Editing a minibinder against a cysteine desulfurase

Our target was a cysteine desulfurase from Lactobacillaceae, or possibly one domain of it: MAYGQKAKLQGDTRTFELSPEIKRYSLRDVGFVESKGGKFTLERSLDPNSPYNQGFKFKMTVTSALDGFKMVTTTANGIKEVNVFKGNNAETHIEQLNYILKDLMDHNIIVEE

Our starting design was an 81-residue minibinder: GEPPLSYKEKEAALKEPASRAFREQAREYAKREGKFEVTDAVVELFVDELELKMDKLPIETRSQVERFAEREAKRIFAQAQ

Modelled complex:
């Protein structure tokens, strides 16, 4: 997956774009961690009651120039991309995902296309 | 020995060995556990996570970067068993 101006999660019907209003302080406020190379990375759990960080994760990375991003939903150890819109726990995962995406939009990090 | 790399050179040096090591471990995992598909998205995520981890370790040379990538790929697939 390459950095781009648009991203869509596996199984989602929505497309998101990087906000033209994006700011580094907003990324930090939401909980992104900046690497020494200047990339910003966020990881959030989609299973709020899962013990030991074993649930699915939402992960997002933004370029140091704030001109590209990528997002993915994965298993806890990160080795497999997952479709969080399917399965027995989809309702819980979708609720958490939508909360995270709303937080990103409220902070002017992404916009829905 | 080998000359120390800058931060940018370490990031550049990490990508190929990390991607290769991840895919090699995924193939071995698939042989043991059955079907397992790797997507570019999770490989690139692995590289991004290793960049963050490398920032906190005394990894300076190309050989150290490559060994680090190989060890981390082995570790995360060993944990998946």
């Amino acid at each position: 997956m390459a950095y781009g101006q648009k991203a869509k999660l596996q199984g989602d019907t929505r497309t998101f774009e990087l906000s033209p209003e994006i700011k580094r302080y907003s990324l930090r406020d939401v909980g992104f961690v900046e690497s020494k190379g200047g990339k910003f990375t966020l990881e959030r759990s989609l299973d709020p009651n899962s013990p030991y960080n074993q649930g699915f994760k939402f992960k997002m990375t933004v370029t140091s120039a704030l001109d590209g991003f990528k997002m993915v939903t994965t298993t806890a150890n990160g080795i497999k991309e997952v479709n969080v819109f399917k399965g027995n726990n989809a309702e819980t995962h979708i609720e958490q995902l939508n909360y995270i995406l709303k937080d990103l939009m409220d902070h002017n990090i992404i916009v829905e296309e | 020995g080998e000359p120390p790399l800058s931060y940018k050179e370490k990031e550049a040096a990490l990508k190929e060995p990390a991607s290769r090591a991840f895919r090699e471990q995924a193939r071995e995992y698939a042989k043991r556990e059955g079907k397992f598909e790797v997507t570019d998205a999770v490989v690139e995520l692995f590289v991004d996570e290793l960049e963050l981890k490398m920032d906190k370790l005394p990894i300076e040379t190309r050989s150290q970067v490559e060994r680090f990538a190989e060890r981390e790929a082995k570790r995360i697939f060993a944990q998946a068993q």

The site was a lysine-rich surface of strands and loops. The binder's second helix lay across the strands, pairing acidic side chains with target K39, K59 and K70. On one side, binder F22, F36, V42, I76 and F77 gathered around target I79; on the other, binder Y7, E11 and D55 held the target's K36–G37 loop. Every structure and outcome here was a computational prediction, untested by experiment. Each trial was built on and compared with the baseline, the best design up to that point.

The first trial combined E44M and D48Y in the second helix. Both acids had formed salt bridges with target K70; E44 also touched target M1, and D48 target K39 and T61. The variant's predicted affinity was far lower than the baseline's. It could not be placed reliably, perhaps because bulky, uncharged side chains had replaced a polar network.

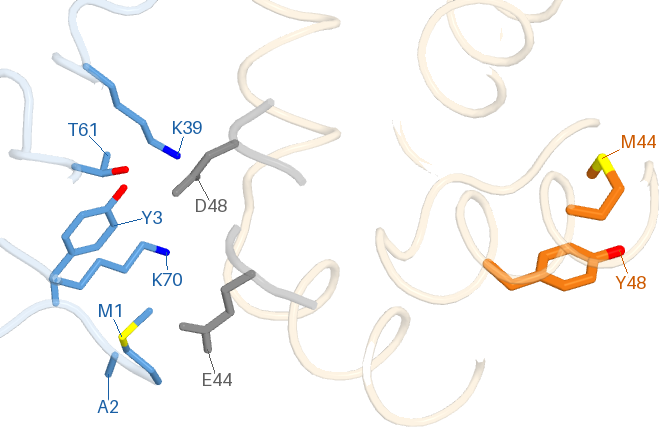
E44M and D48Y overlaid on the earlier pose, with old side chains gray, new ones orange, and target residues including M1, K39 and K70 blue. Dashes in these pictures mark polar contacts in a single prediction; only those that persist from model to model count as bonds in the text.

Trial 2 made the single edit E44S, shortening the glutamate that touched target M1 and K70. Under this edit, computed affinity went up, and it entered the baseline. Serine kept the M1 contacts and hydrogen-bonded to K70, while binder D40 gained a backbone hydrogen bond to M1. The smaller residue may have let the target's N-terminus settle better.

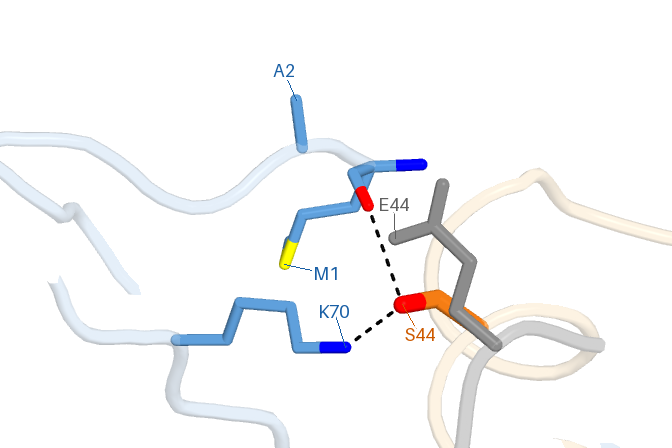
E44S beside target M1, A2 and K70.

Trial 3 paired D40N, at that backbone contact, with V42A, where valine had rested against target I79, K80 and E81. The pair seemed to hurt predicted binding badly. The backbone bond survived, but alanine only grazed the target loop, and binder T39 and D48 lost polar contacts. Lost packing was a plausible cause, though neither edit was isolated.

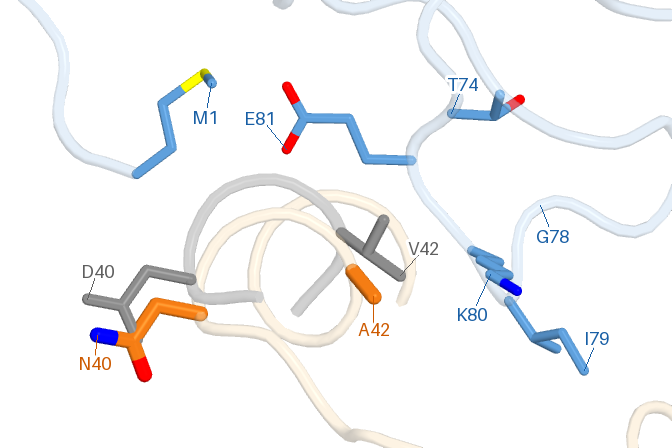
V42A and D40N with target M1, I79, K80 and E81.

Trial 4 introduced D55W farther along the second helix, where aspartate had packed against target K36 and hydrogen-bonded to its backbone. After this edit, the binder showed a loss in modelled affinity. Tryptophan still touched the lysine, but the side-chain hydrogen bond was gone, and bulk apparently could not replace it.

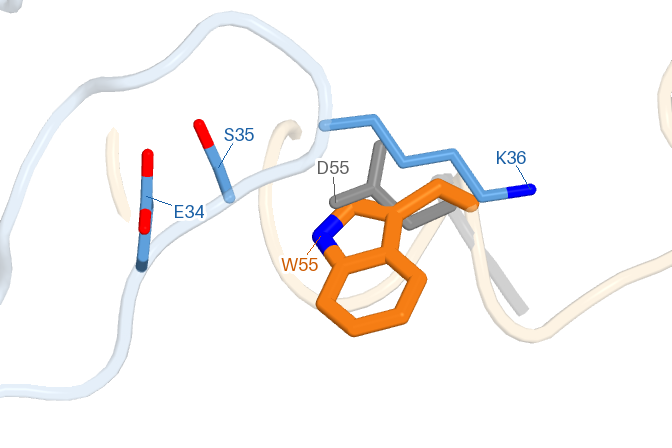
D55W beside target E34, S35 and K36.

Trial 5 combined F36S, in the binder loop touching target I79, with S44D, at the serine contacting target M1 and K70. Incorporating them reduced predicted affinity. Binder S36 made no lasting contact, and D44 kept M1 but lost the bond to K70. Either loss could have mattered.

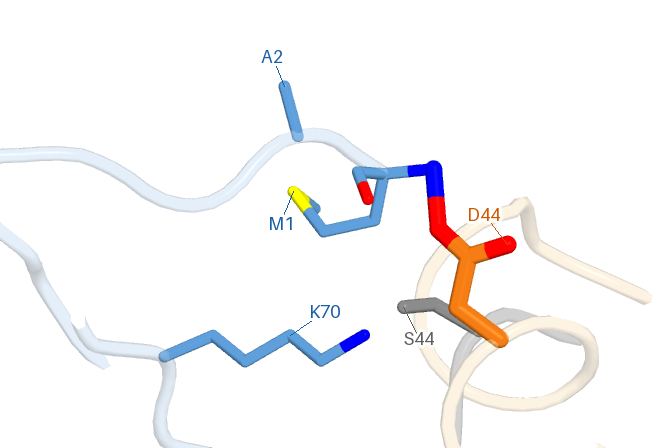
S44D beside target M1, A2 and K70.

Trial 6 brought V42M, against target I79 through E81, and D48Q, at the aspartate linking target Y3, K39, T61 and K70. With these edits, modelled binding weakened sharply. No dependable bound arrangement emerged, so crowding by methionine and loss of the negative charge remained only possibilities.

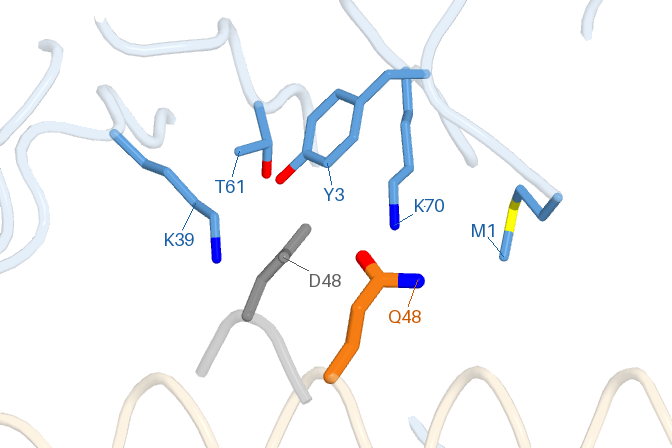
D48Q among target Y3, K39, T61 and K70.

Trial 7 made the edit T39K in the binder's loop, where threonine had hydrogen-bonded to target E81. This variant's expected affinity was far lower, and its position on the target was uncertain. Lysine near glutamate sounds attractive, but its length may have been unsuited to such a close contact.

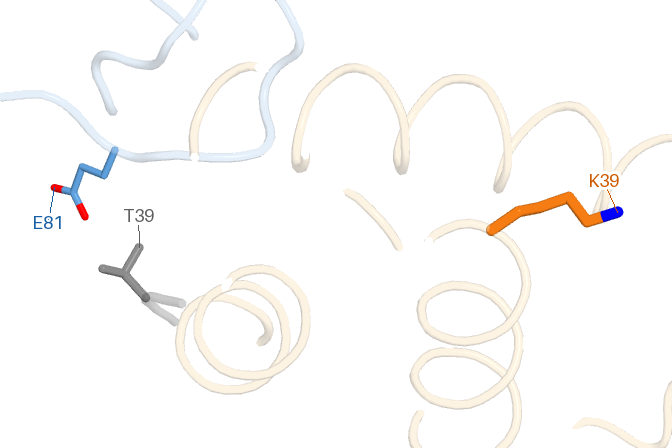
T39K overlaid on the earlier pose, beside target E81.

Trial 8 tried V42Y alone, replacing the valine nestled against target I79, K80 and E81. Under this edit, predicted affinity went down steeply. No convincing complex formed, suggesting that the space accommodated a large ring poorly.

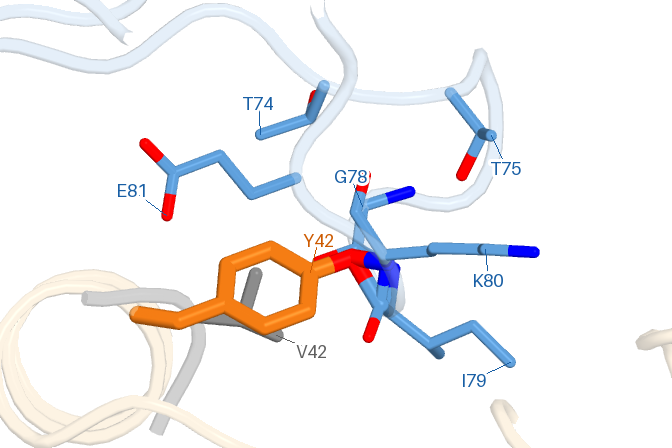
V42Y with target T74, G78, I79, K80 and E81.

Trial 9 applied D55Y to the aspartate holding target K36. This seemed to hurt computed binding. Tyrosine lay against the lysine without either earlier hydrogen bond, and binder L52 traded target V33 for T41. As with tryptophan, lost hydrogen bonding was the likely cost.

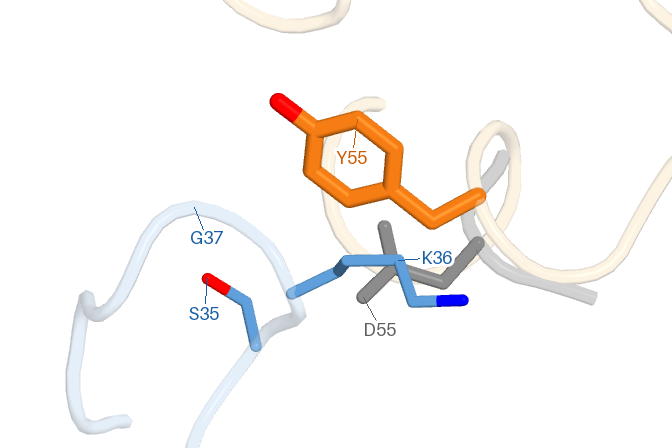
D55Y beside target S35, K36 and G37.

Trial 10 tested T39S, at the threonine bonded to target E81. After this edit, the binder showed a gain in predicted affinity and became the baseline. Serine kept the bond, while binder L45 and E49 gained packing against target K70 and K59, respectively. Dropping a methyl group while keeping the hydroxyl may have eased the adjoining helix into place.

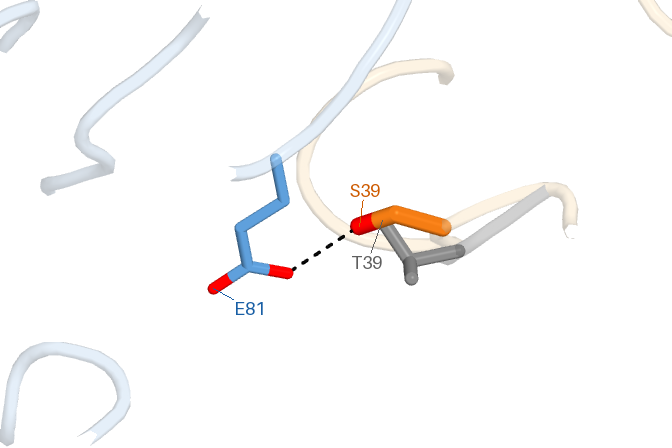
T39S beside target E81.

Trial 11 joined K8N, at a first-helix lysine bonded to the backbone of target G37, with V42N, against target I79 through E81. Incorporating both greatly reduced modelled affinity. Binder N8 lost steady contact, and N42 exchanged its packing for a hydrogen bond to the I79 backbone. That bond apparently could not repay the combined losses.

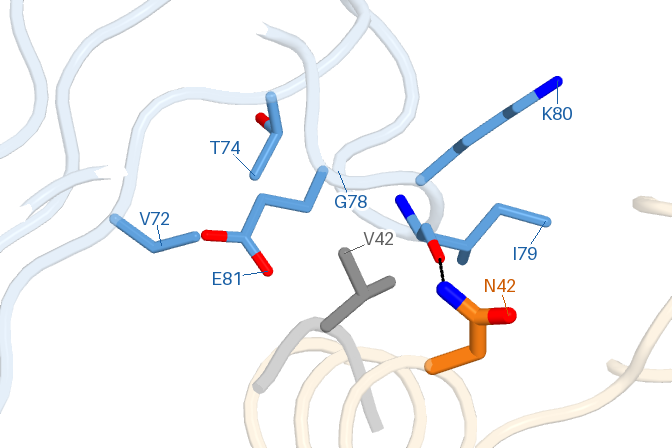
V42N with target V72, T74, I79, K80 and E81.

Trial 12 combined F36I, against target I79 and K80, with D48N, at the acid bridging target K39 and K70. With this pair, predicted binding weakened greatly. Isoleucine kept its partners, and asparagine still hydrogen-bonded to target Y3 and T61, but both salt bridges vanished. That pointed toward the charge, although F36I could have contributed.

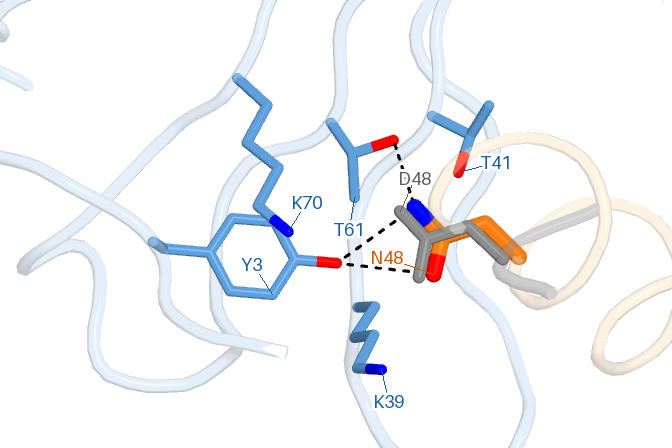
D48N among target Y3, K39, T61 and K70.

Trial 13 paired D40R and E49F. Binder D40 had only brushed target M1, while E49 formed a salt bridge with target K59, close to target E43. The variant's computed affinity was far lower. It had no trustworthy placement, leaving no contacts to explain the result or apportion blame.

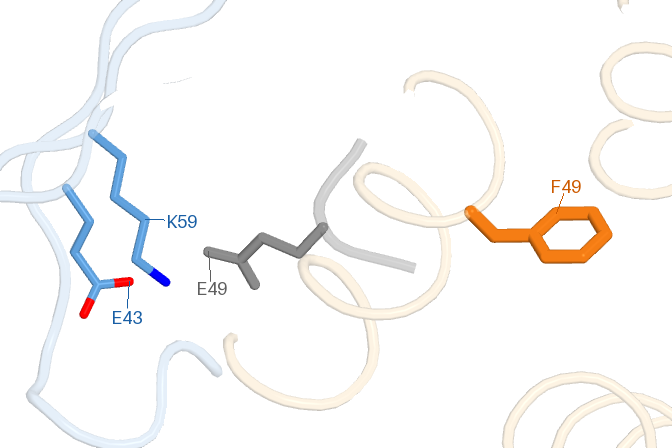
E49F overlaid on the earlier pose, with target E43 and K59.

Trial 14 combined K15E, at a first-helix position without steady target contact, and L45A, at a second-helix leucine touching target K59, K70 and V72. Under these edits, predicted affinity went up, and both joined the baseline. Binder E15 stayed off the target and A45 scarcely reached it, yet binder S39, S44 and L52 gained packing against target E81, K70 and T41, respectively. Perhaps the helix sat closer, or the added negative charge suited this lysine-rich site; the two edits were never separated.

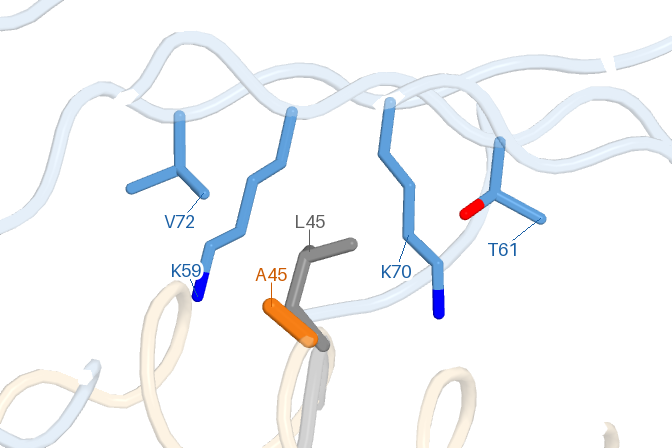
L45A with target K59, T61, K70 and V72.

Trial 15 put together F36I, beside target I79 and K80, and D55Y, at the aspartate bonded to target K36. The combination seemed to hurt modelled binding. Isoleucine again kept its partners, and tyrosine again lost the hydrogen bond. This echoed D55Y alone and left the effect of F36I unresolved.

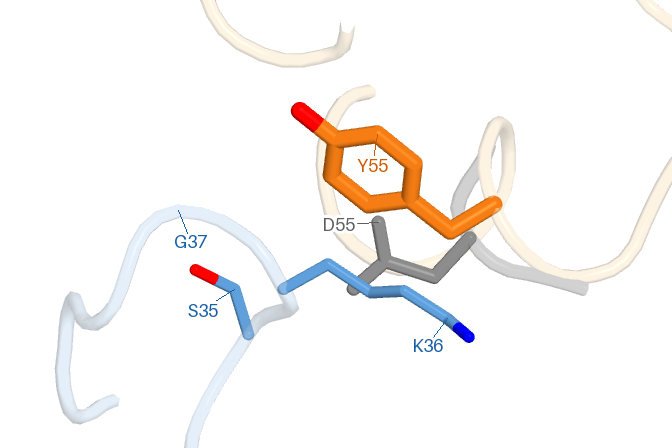
D55Y with target S35, K36 and G37.

Trial 16 paired E49M, at the glutamate between target K59 and E43, with R67A, at a third-helix position away from the interface. After these edits, predicted affinity was about level with the baseline, which was retained. Methionine only skimmed target T41 and E43, and binder D48 lost its bridge to target K39. Relief of repulsion from E43 may have offset the lost attractions.

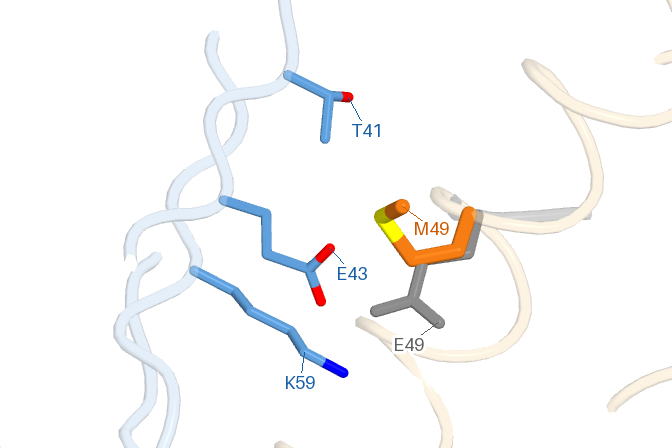
E49M with target T41, E43 and K59.

Trial 17 repeated V42Y on the newer baseline, where valine still met target I79, K80 and E81. Incorporating it again reduced expected affinity severely. This time tyrosine could be placed, touching target T74, I79 and K80 and hydrogen-bonding to the backbone of target G78. Those contacts did not readily explain the drop, though an awkward fit remained plausible.

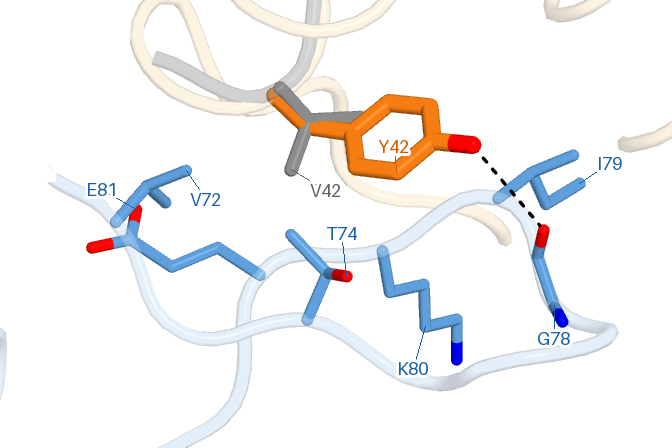
V42Y among target T74, G78, I79, K80 and E81.

Trial 18 introduced I76W in the third helix, where isoleucine had leaned on target I79. With this edit, computed binding held roughly steady, and the baseline stayed. Tryptophan rested on target G78 instead, binder K8 gained packing against target G37, and binder D48 lost its bridge to target K39. These changes may have cancelled out.

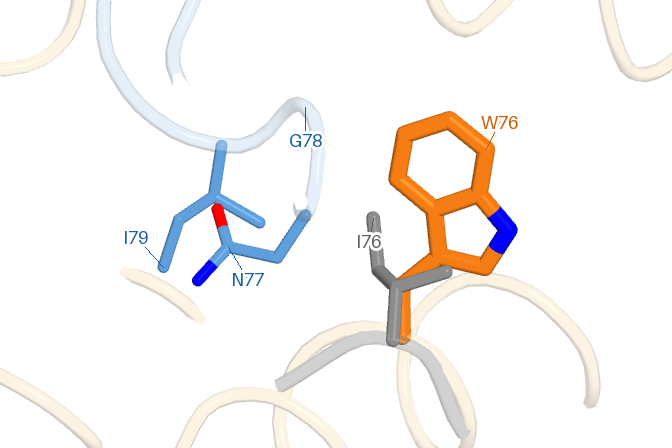
I76W beside target N77, G78 and I79.

Trial 19 combined S44D, at the serine hydrogen-bonded to target M1 and K70, with E49K, at the glutamate paired with target K59. The variant's predicted affinity was similar, so it was not carried forward. Aspartate kept the packing but lost the hydrogen bonds, while lysine formed a salt bridge with target E43. The new pairing may have compensated for the losses.

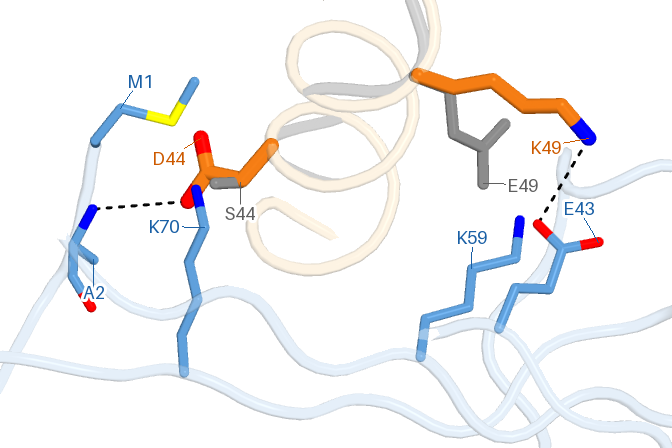
S44D and E49K with target M1, E43, K59 and K70.

The best design came from trial 14. It carried K15E, T39S, E44S and L45A, and was predicted to bind far better than the start, with a confidently modelled interface: GEPPLSYKEKEAALEEPASRAFREQAREYAKREGKFEVSDAVVSAFVDELELKMDKLPIETRSQVERFAEREAKRIFAQAQ

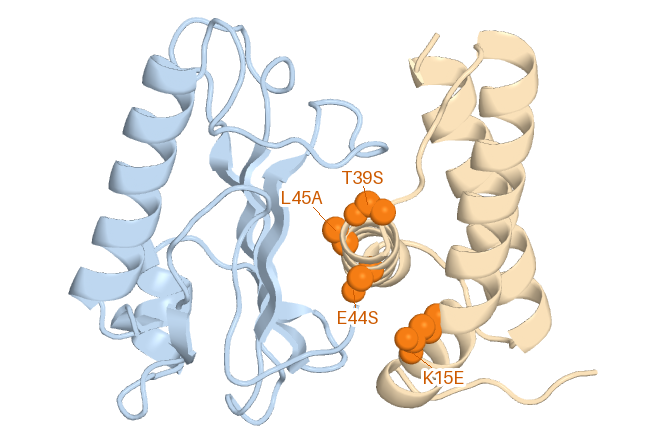
The final complex, with the target pale blue, the binder pale orange, and side chains changed from the start as orange spheres.

So what did this target want? Around its I79, the predictions favored a hydrophobic cluster with valine at binder position 42; every variant with a smaller, larger or polar residue there fared far worse, though only tyrosine was tried alone. They also favored aspartate at binder 48, between target K39 and K70, on the evidence of paired edits, and aspartate over aromatic rings at binder 55, beside target K36.

Elsewhere they favored small side chains: serine at binder 39 for target E81, serine at binder 44 for target M1 and K70, and alanine at binder 45, at least alongside K15E. Binder positions 49 and 76 appeared more tolerant. The changes to avoid, by these predictions, were lysine at binder 39, bulk at 42 or 55, and probably any loss of negative charge at 48.